# Editing a nanobody against Chloroflexota ParB

A phenylalanine sits on a loop of this target, its nonpolar ring immediately following a negatively charged glutamate. The target is the chromosome partitioning protein ParB from Chloroflexota, possibly just one domain of it, and the binder is a nanobody. Every structure and every statement about binding here is a computational prediction, not a measurement.

Target sequence: MSTEYHIRLIGSQRRSWRVDRLRSLSADFEPKLVQIAEIRELDTVYWFDSEFLPTCRAVIEHAERIRTADVSDPILLSPDGCVVDGMHRVARAFLDGLTSINAVQLLDYPEPDRIS

Starting nanobody: EVQLQASGGGLVQAGGSLRLSCAASGSSVNTYIMAWYRQSPGKERELVAKSSLTSIYYADSVKGRFTISNDAAKNTVDLQMNSLKPEDTAVYYCNAVIYTISPGGITIYEVWGQGTQVTVSS

The two are predicted to dock like this:
């Protein structure tokens, strides 16, 4: 069984939301165009860290996900404008030479699925 | 999507050895933090051992007796269990995790395999 979670650290609490639930809750929201040049995550360390090294295989696997990403599917933004879901779609749009991408932005975080 | 299949469980005498294997399909085990957990009746599932490309962890109760290792050719994560004790009796589960840390938060993708029973008789 596989599951994808979005997690925020708020004080000493780890708050967790299923990504598919967040997408469902925002499915009826009006998409808006976001300028790709303003997406900060393009210039942050994102997929890799001390536990997930950018080996040649790891880079290839991300490149394939970028190549097959569907840029017509809006990305999901947090209430403060951070990318929650869709960074491969942003990368694909960037490589395709697009200047903007459709996004749906959460108005607020719903009740977490899990607090720990 | 990665799928995990655990095998190698069985019945063994105290002091004996078993080797568990977790086969991955759909992606390389080297892409993930791979782990073995176990659950005894009436107890919560506990982490036994964890392996990534950069680090290995063992629970204190198994340190020195159990060894986790990746086999890239078979695309498996194995748990060699030596000097087995009756208290090692449990259902053993393998687990794979990827996470991404970003300014907006953390995204975790987690997969569980089916369990394999290990029984250590005295």
């Amino acid at each position: 069984m596989s599951t994808e979670y979005h997690i925020r650290l708020i004080g000493s609490q780890r708050r967790s939301w299923r990504v598919d639930r967040l997408r469902s809750l925002s499915a009826d929201f009006e998409p808006k165009l976001v300028q790709i040049a303003e997406i900060r995550e393009l210039d942050t360390v994102y997929w890799f860290d001390s536990e997930f090294l950018p080996t040649c295989r790891a880079v290839i696997e991300h490149a394939e996900r970028i190549r097959t990403a569907d840029v017509s599917d809006p990305i999901l933004l947090s209430p403060d404008g951070c990318v929650v879901d869709g960074m491969h779609r942003v990368a694909r749009a960037f490589l395709d030479g697009l200047t903007s991408i459709n996004a749906v932005q959460l108005l607020d975080y719903p009740e977490p699925d899990r607090i720990s | 999507e990665v799928q995990l299949q655990a095998s190698g469980g069985g019945l063994v005498q105290a002091g004996g050895s078993l080797r568990l294997s977790c086969a991955a399909s759909g992606s390389s085990v080297n892409t993930y933090i791979m782990a073995w957990y176990r659950q005894s009746p009436g107890k919560e599932r506990e982490l036994v051992a964890k392996s990534s490309l950069t680090s290995i962890y063992y629970a204190d109760s198994v340190k020195g007796r159990f060894t986790i290792s990746n086999d890239a050719a078979k695309n498996t994560v194995d748990l060699q269990m030596n000097s087995l004790k009756p208290e090692d009796t449990a259902v053993y589960y393998c687990n794979a995790v990827i996470y991404t840390i970003s300014p907006g938060g953390i995204t975790i993708y987690e997969v569980w395999g089916q369990g394999t029973q290990v029984t250590v008789s005295s």

Numbering runs sequentially along each chain, without an antibody scheme. In the starting model, that phenylalanine, target Phe52, meets binder Ile33, Ile98 and Tyr99. The nanobody's third binding loop, CDR3, continues past target Tyr46 and Thr44, then pairs backbone to backbone with the target's N-terminal strand. CDR2 lies against target Ser50, Glu51 and Leu53, while CDR1 reaches Glu61 on a helix.

All edits are in the binder. Each variant is built on and compared with the reference, the best design up to that point.

## Gly104 to Ser and Tyr109 to Ile

Predicted affinity falls with this pair of CDR3 edits, and the reference stands. Gly104 makes a backbone hydrogen bond to target Arg8, and Tyr109 rests on target Ser2. The variant cannot be placed reliably on the target, so its contacts are unknown. Serine may restrict a turn that needs glycine's flexibility, or isoleucine may cover the strand less well than a ring, but the two effects cannot be separated.

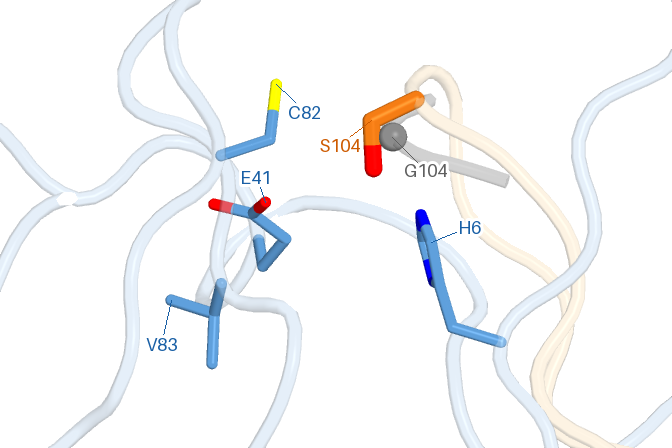
Gly104 to Ser near target His6, Glu41, Cys82 and Val83, with the old side chain in gray, the new in orange and target residues in blue. Throughout, dashed lines are the polar contacts of just the one model drawn; a bond that most other predictions lack is treated as absent in the text.

## Ile33 to Arg and Ile98 to Val

Together these edits are predicted to be damaging, and neither is kept. Ile33 in CDR1 touches target Glu51 and Phe52, and Ile98 in CDR3 also touches Phe52. No dependable complex emerges for the variant. Although arginine could in principle pair with Glu51, it puts a long, charged side chain beside the ring just as valine shortens another neighbor. Either change could be responsible.

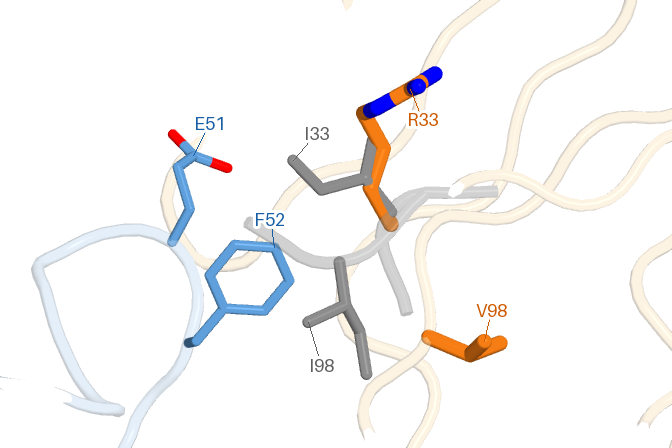
Ile33 to Arg and Ile98 to Val beside target Glu51 and Phe52, with the variant laid onto the earlier design's pose.

## Pro103 to Leu

Predicted affinity rises, and this variant becomes the reference. Pro103 in CDR3 touches only target Thr44. Leucine keeps that contact and extends to Arg40 and Glu41 on the adjoining helix. Charged residues have nonpolar stems, and the gain probably comes from leucine covering them, perhaps helped by a less constrained backbone.

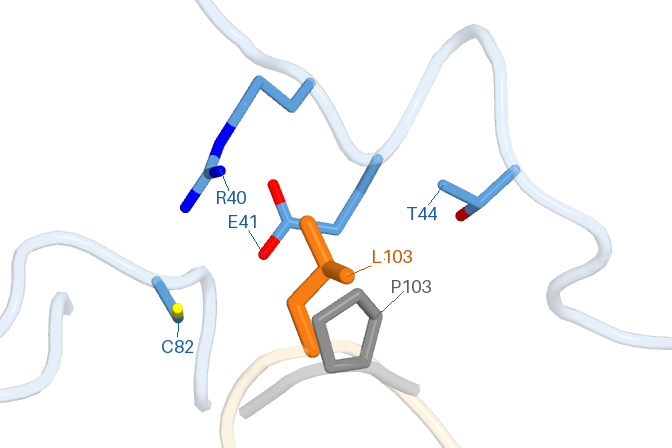
Pro103 to Leu among target Arg40, Glu41, Thr44 and Cys82.

## Ser102 to Ile

This edit is predicted to be severely damaging and is dropped. Ser102 in CDR3 lies against target Tyr46, and with isoleucine the model no longer settles on a credible binding arrangement. A hydrophobic residue might seem suited to an aromatic neighbor, but this spot probably has too little room for a branched side chain, or depends on the serine hydroxyl.

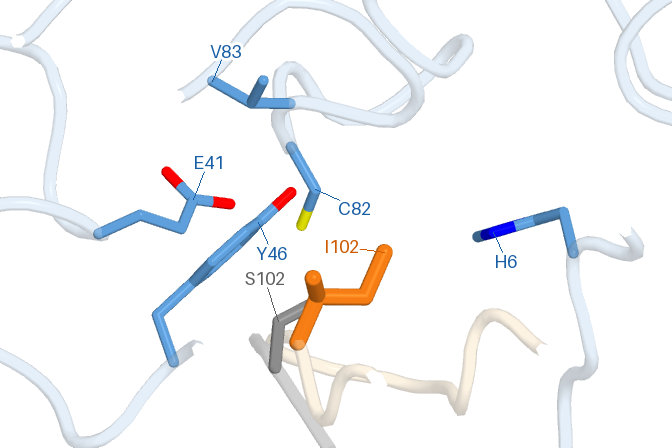
Ser102 to Ile with target His6, Glu41, Tyr46, Cys82 and Val83.

## Leu103 to Phe

With a ring at this CDR3 position, predicted affinity falls, so leucine stays. Phenylalanine still meets target Arg40 and Glu41 but trades Thr44 for Cys82. Elsewhere, binder Tyr99 gains contact and a hydrogen bond with target Asp49, and binder Thr100 reaches target Trp47. These additions do not make up the difference, which suggests that the flat ring fits less well than leucine.

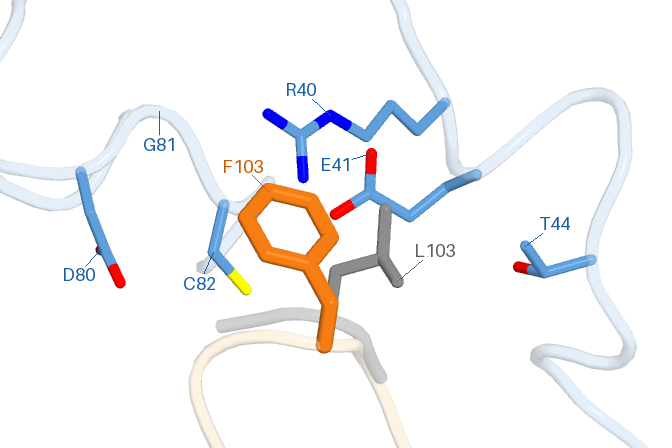
Leu103 to Phe with target Arg40, Glu41, Thr44, Asp80, Gly81 and Cys82.

## Thr54 to Val

The edit is predicted to be advantageous, and Val54 joins the reference. Thr54 in CDR2 hydrogen-bonds to the backbone of target Ser50 and touches Leu53. Valine, nearly the same shape with a methyl in place of the hydroxyl, loses the bond but contacts both Glu51 and Leu53. Nonpolar contact seems to be worth more here, plausibly because a surface hydrogen bond only replaces one already made with water.

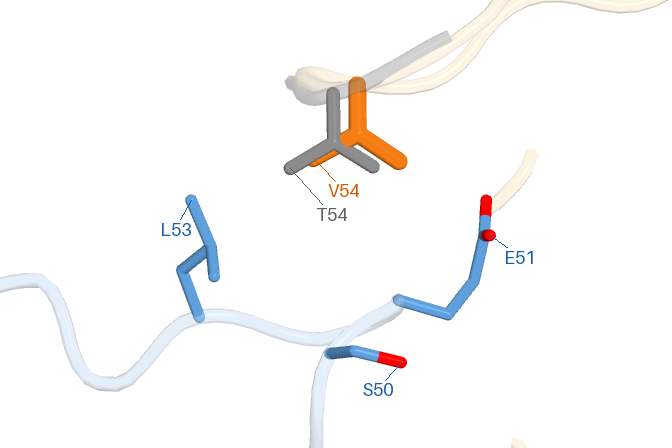
Thr54 to Val beside target Ser50, Glu51 and Leu53.

## Val111 to Ile

Predicted affinity is essentially unchanged, and the reference keeps valine. At the end of CDR3, both side chains rest against target Ser2. The extra carbon finds no new partner, as might be expected near the tip of the target's chain.

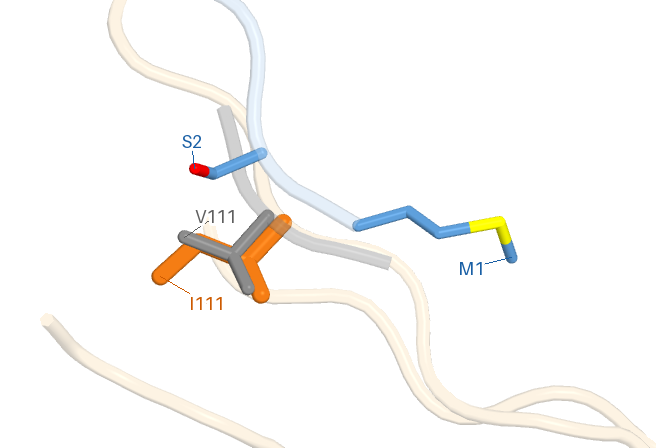
Val111 to Ile next to target Met1 and Ser2.

## Ile33 to Phe

Predicted affinity falls sharply, and the edit is discarded. Isoleucine in CDR1 fits against target Glu51 and Phe52, whereas the phenylalanine variant yields no trustworthy complex, let alone evidence of ring stacking. Both replacements tried here are larger than isoleucine, so limited space is a reasonable inference, though arginine was tested only alongside another edit.

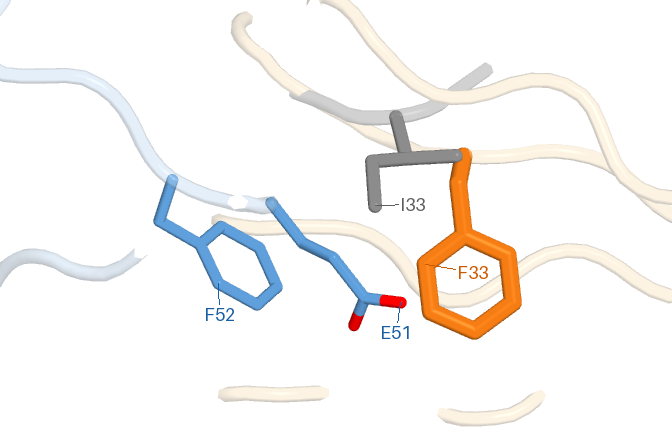
Ile33 to Phe facing target Glu51 and Phe52.

## Val111 to Thr

Threonine is predicted to be tolerated, with no clear gain, and the reference is unchanged. Valine's simple contact with target Ser2 becomes a hydrogen bond. Binder Tyr109 also bonds to Ser2, and binder Thr100 touches target Trp47. Since valine, isoleucine and threonine fare alike, this CDR3 position appears indifferent to polarity among these similarly branched residues.

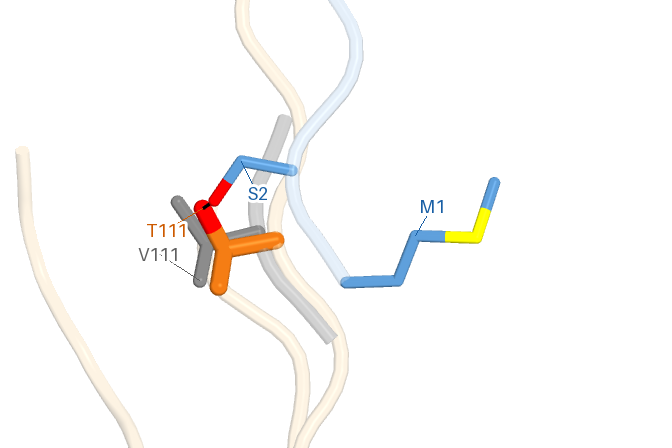
Val111 to Thr next to target Met1 and Ser2.

## Thr107 to Val

A large drop in predicted affinity follows, so threonine is retained. Thr107 lies against target Glu4, between binder Ile106 and Ile108, whose backbones pair with the target strand. The valine variant's position on the target is too uncertain to interpret. Because the shapes are so similar, the lost hydroxyl is the likely cause, although the contact with Glu4 does not itself explain why. The exchange that suits position 54 evidently does not transfer to this part of CDR3.

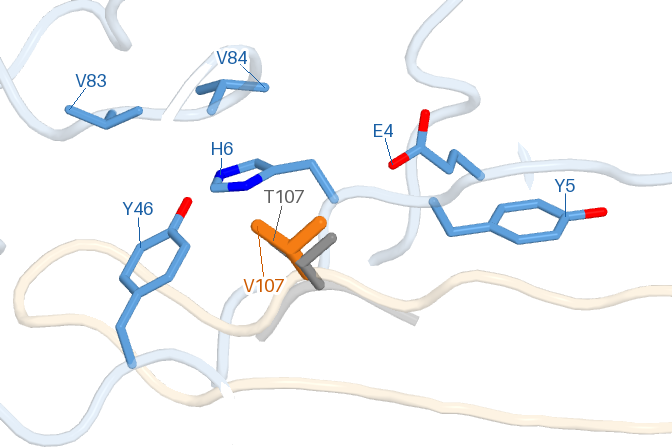
Thr107 to Val with target Glu4, Tyr5, His6, Tyr46, Val83 and Val84.

## Val54 to Pro

Proline is predicted to be highly damaging and is not adopted. Valine contacts target Glu51 and Leu53, but with proline no convincing bound arrangement is found. Proline is also nonpolar, yet it locks the backbone and removes an amide hydrogen that both threonine and valine provide, so it may distort the CDR2 turn.

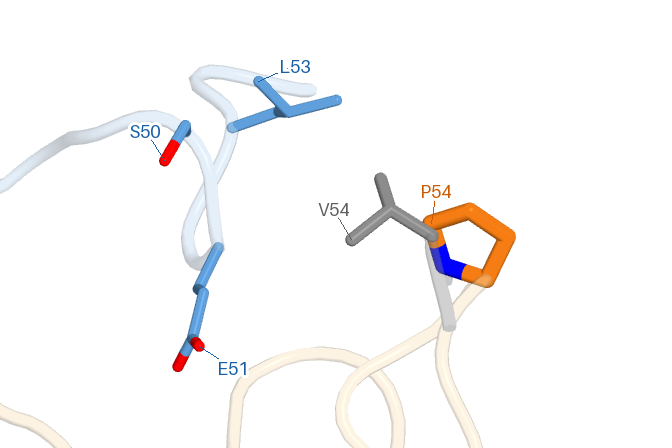
Val54 to Pro beside target Ser50, Glu51 and Leu53.

## Gly105 to Arg

Predicted affinity falls steeply, leaving the reference as it is. Gly105 only grazes target His6 and Ile7, and the arginine variant cannot be positioned with any certainty. Sparse contact need not mean spare room. Glycine may be what lets CDR3 turn close to the target just before the strand pairing begins.

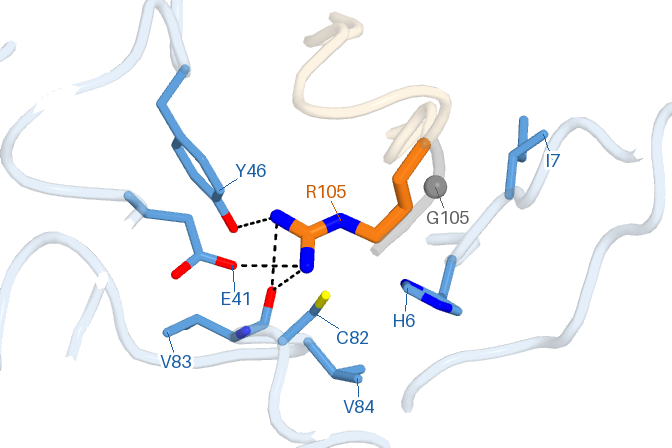
Gly105 to Arg with target His6, Ile7, Glu41, Tyr46, Cys82, Val83 and Val84.

## Leu103 to Tyr

This variant loses a great deal of predicted affinity and is set aside. In the current reference, leucine touches target Arg40 and Thr44. Tyrosine keeps Arg40 and hydrogen-bonds to it, but leaves Thr44 for Cys82, as phenylalanine does. In CDR1, the backbone bond from binder Ser28 to target Glu61 also disappears. Both rings seem to sit less well than leucine, and the larger may shift the nanobody enough to disturb a distant contact.

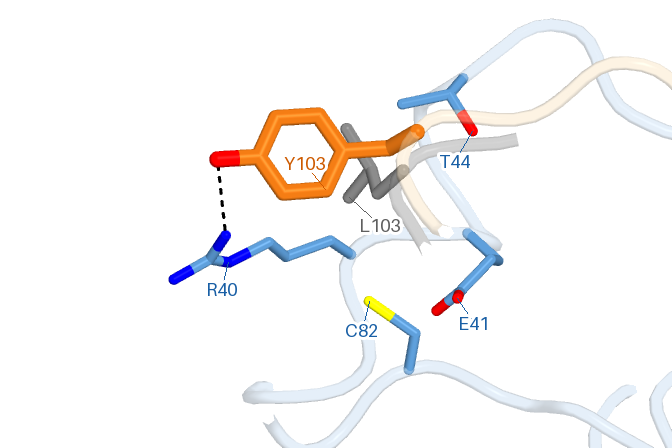
Leu103 to Tyr among target Arg40, Glu41, Thr44 and Cys82.

## Ile98 to Thr and Tyr99 to Arg

The pair is predicted to be advantageous, and both edits enter the reference. These CDR3 positions touch target Phe52 before and after, and Arg99 adds a salt bridge to target Asp49. Elsewhere, binder Thr31 meets target Ala58, binder Ser55 hydrogen-bonds to target Glu51, and binder Thr100 meets target Trp47. Arginine suits this acidic loop chemically, since it can lie along the ring while its charged end reaches the aspartate. Neither edit is tested alone, however, so the credit belongs to the pair.

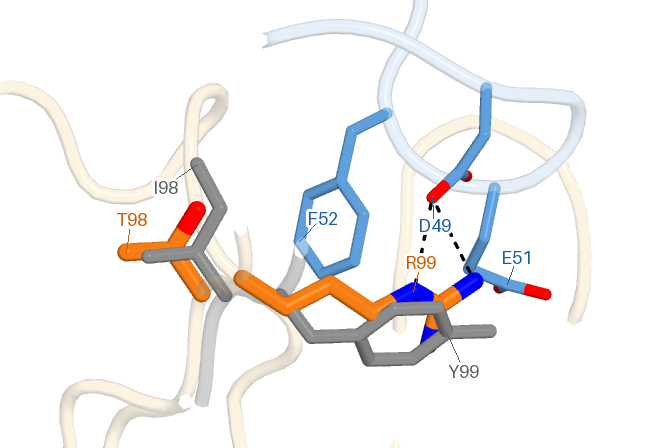
Tyr99 to Arg and Ile98 to Thr with target Asp49, Glu51 and Phe52.

## Ser28 to Lys

Predicted affinity falls a long way, and serine stays. Ser28 in CDR1 touches target Arg57 and bonds through its backbone to Glu61. Lysine keeps only the Arg57 contact, placing like charges near each other, which may push the loop away. In CDR3, binder Ser102 also loses a hydrogen bond to the backbone of target Val83, and binder Leu103 loses contact with target Glu41.

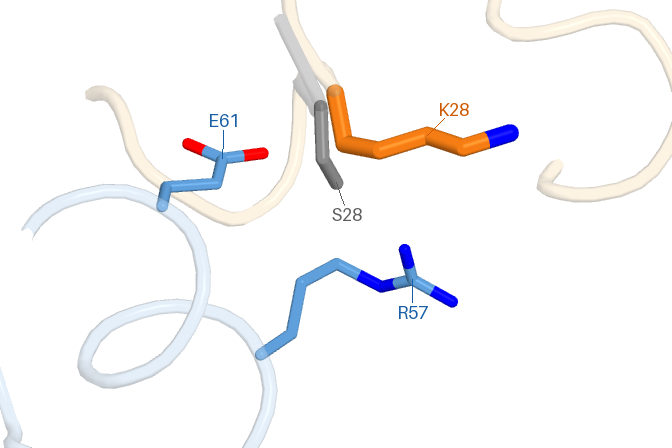
Ser28 to Lys near target Arg57 and Glu61.

## Tyr32 to His and Thr100 to Ser

With these two smaller side chains, predicted affinity rises, and both are carried forward. Tyr32 in CDR1 brushes target Phe52 and Arg65, while histidine brushes only Phe52. Thr100 in CDR3 touches target Tyr46 and Trp47, while serine keeps only Tyr46. Binder Thr31 gains contact with target Arg57 and Glu61, and binder Ser102 loses contact with target Glu41. CDR1 may settle closer to the helix, but the contacts do not clearly explain the gain or assign it to either edit.

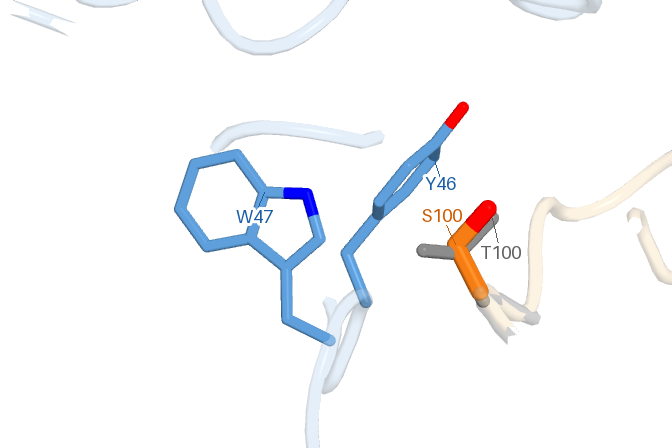
Thr100 to Ser beside target Tyr46 and Trp47.

## The resulting design

This last variant is the best overall, with a confidently modelled interface and predicted affinity far above that of the start. It carries Tyr32 to His, Thr54 to Val, Ile98 to Thr, Tyr99 to Arg, Thr100 to Ser and Pro103 to Leu.

Final nanobody: EVQLQASGGGLVQAGGSLRLSCAASGSSVNTHIMAWYRQSPGKERELVAKSSLVSIYYADSVKGRFTISNDAAKNTVDLQMNSLKPEDTAVYYCNAVTRSISLGGITIYEVWGQGTQVTVSS

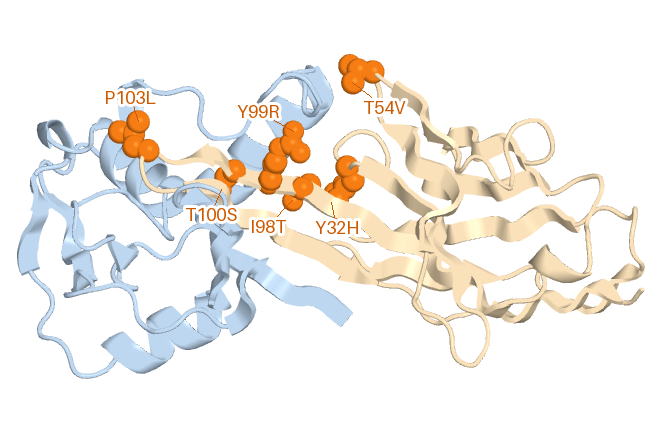
The whole final complex, with the target pale blue, the binder pale orange and side chains that differ from the start as orange spheres.

## What this target wants from a binder

The predictions favor a CDR3 that pairs with the target's N-terminal strand, using the backbones of binder Ile106, Ile108, Glu110 and the framework's Trp112. They favor keeping Gly105 and Thr107, whose hydroxyl can account for a hydrogen bond to target His6 in the final model. Gly104 and Tyr109 are best retained too, though they were changed only together. Position 111 accepts valine, isoleucine or threonine.

Around target Phe52 and its acidic loop, the favored binder residues are isoleucine at 33, valine at 54, and Thr98 together with Arg99, which reaches Asp49. Target Tyr46 is best met by small, polar Ser102 and by Ser100, the latter supported only in combination with His32. Leucine at 103 suits the patch formed by target Arg40, Glu41, Thr44 and Cys82, while binder Ser27, Ser28 and Thr31 hold the helix at Glu61.

The predictions disfavor aromatic rings at binder positions 33 and 103, proline at 54, isoleucine at 102, arginine at 105, valine at 107 and lysine at 28. Across this site, a side chain's fit appears to matter more than added bulk or an extra hydrogen bond.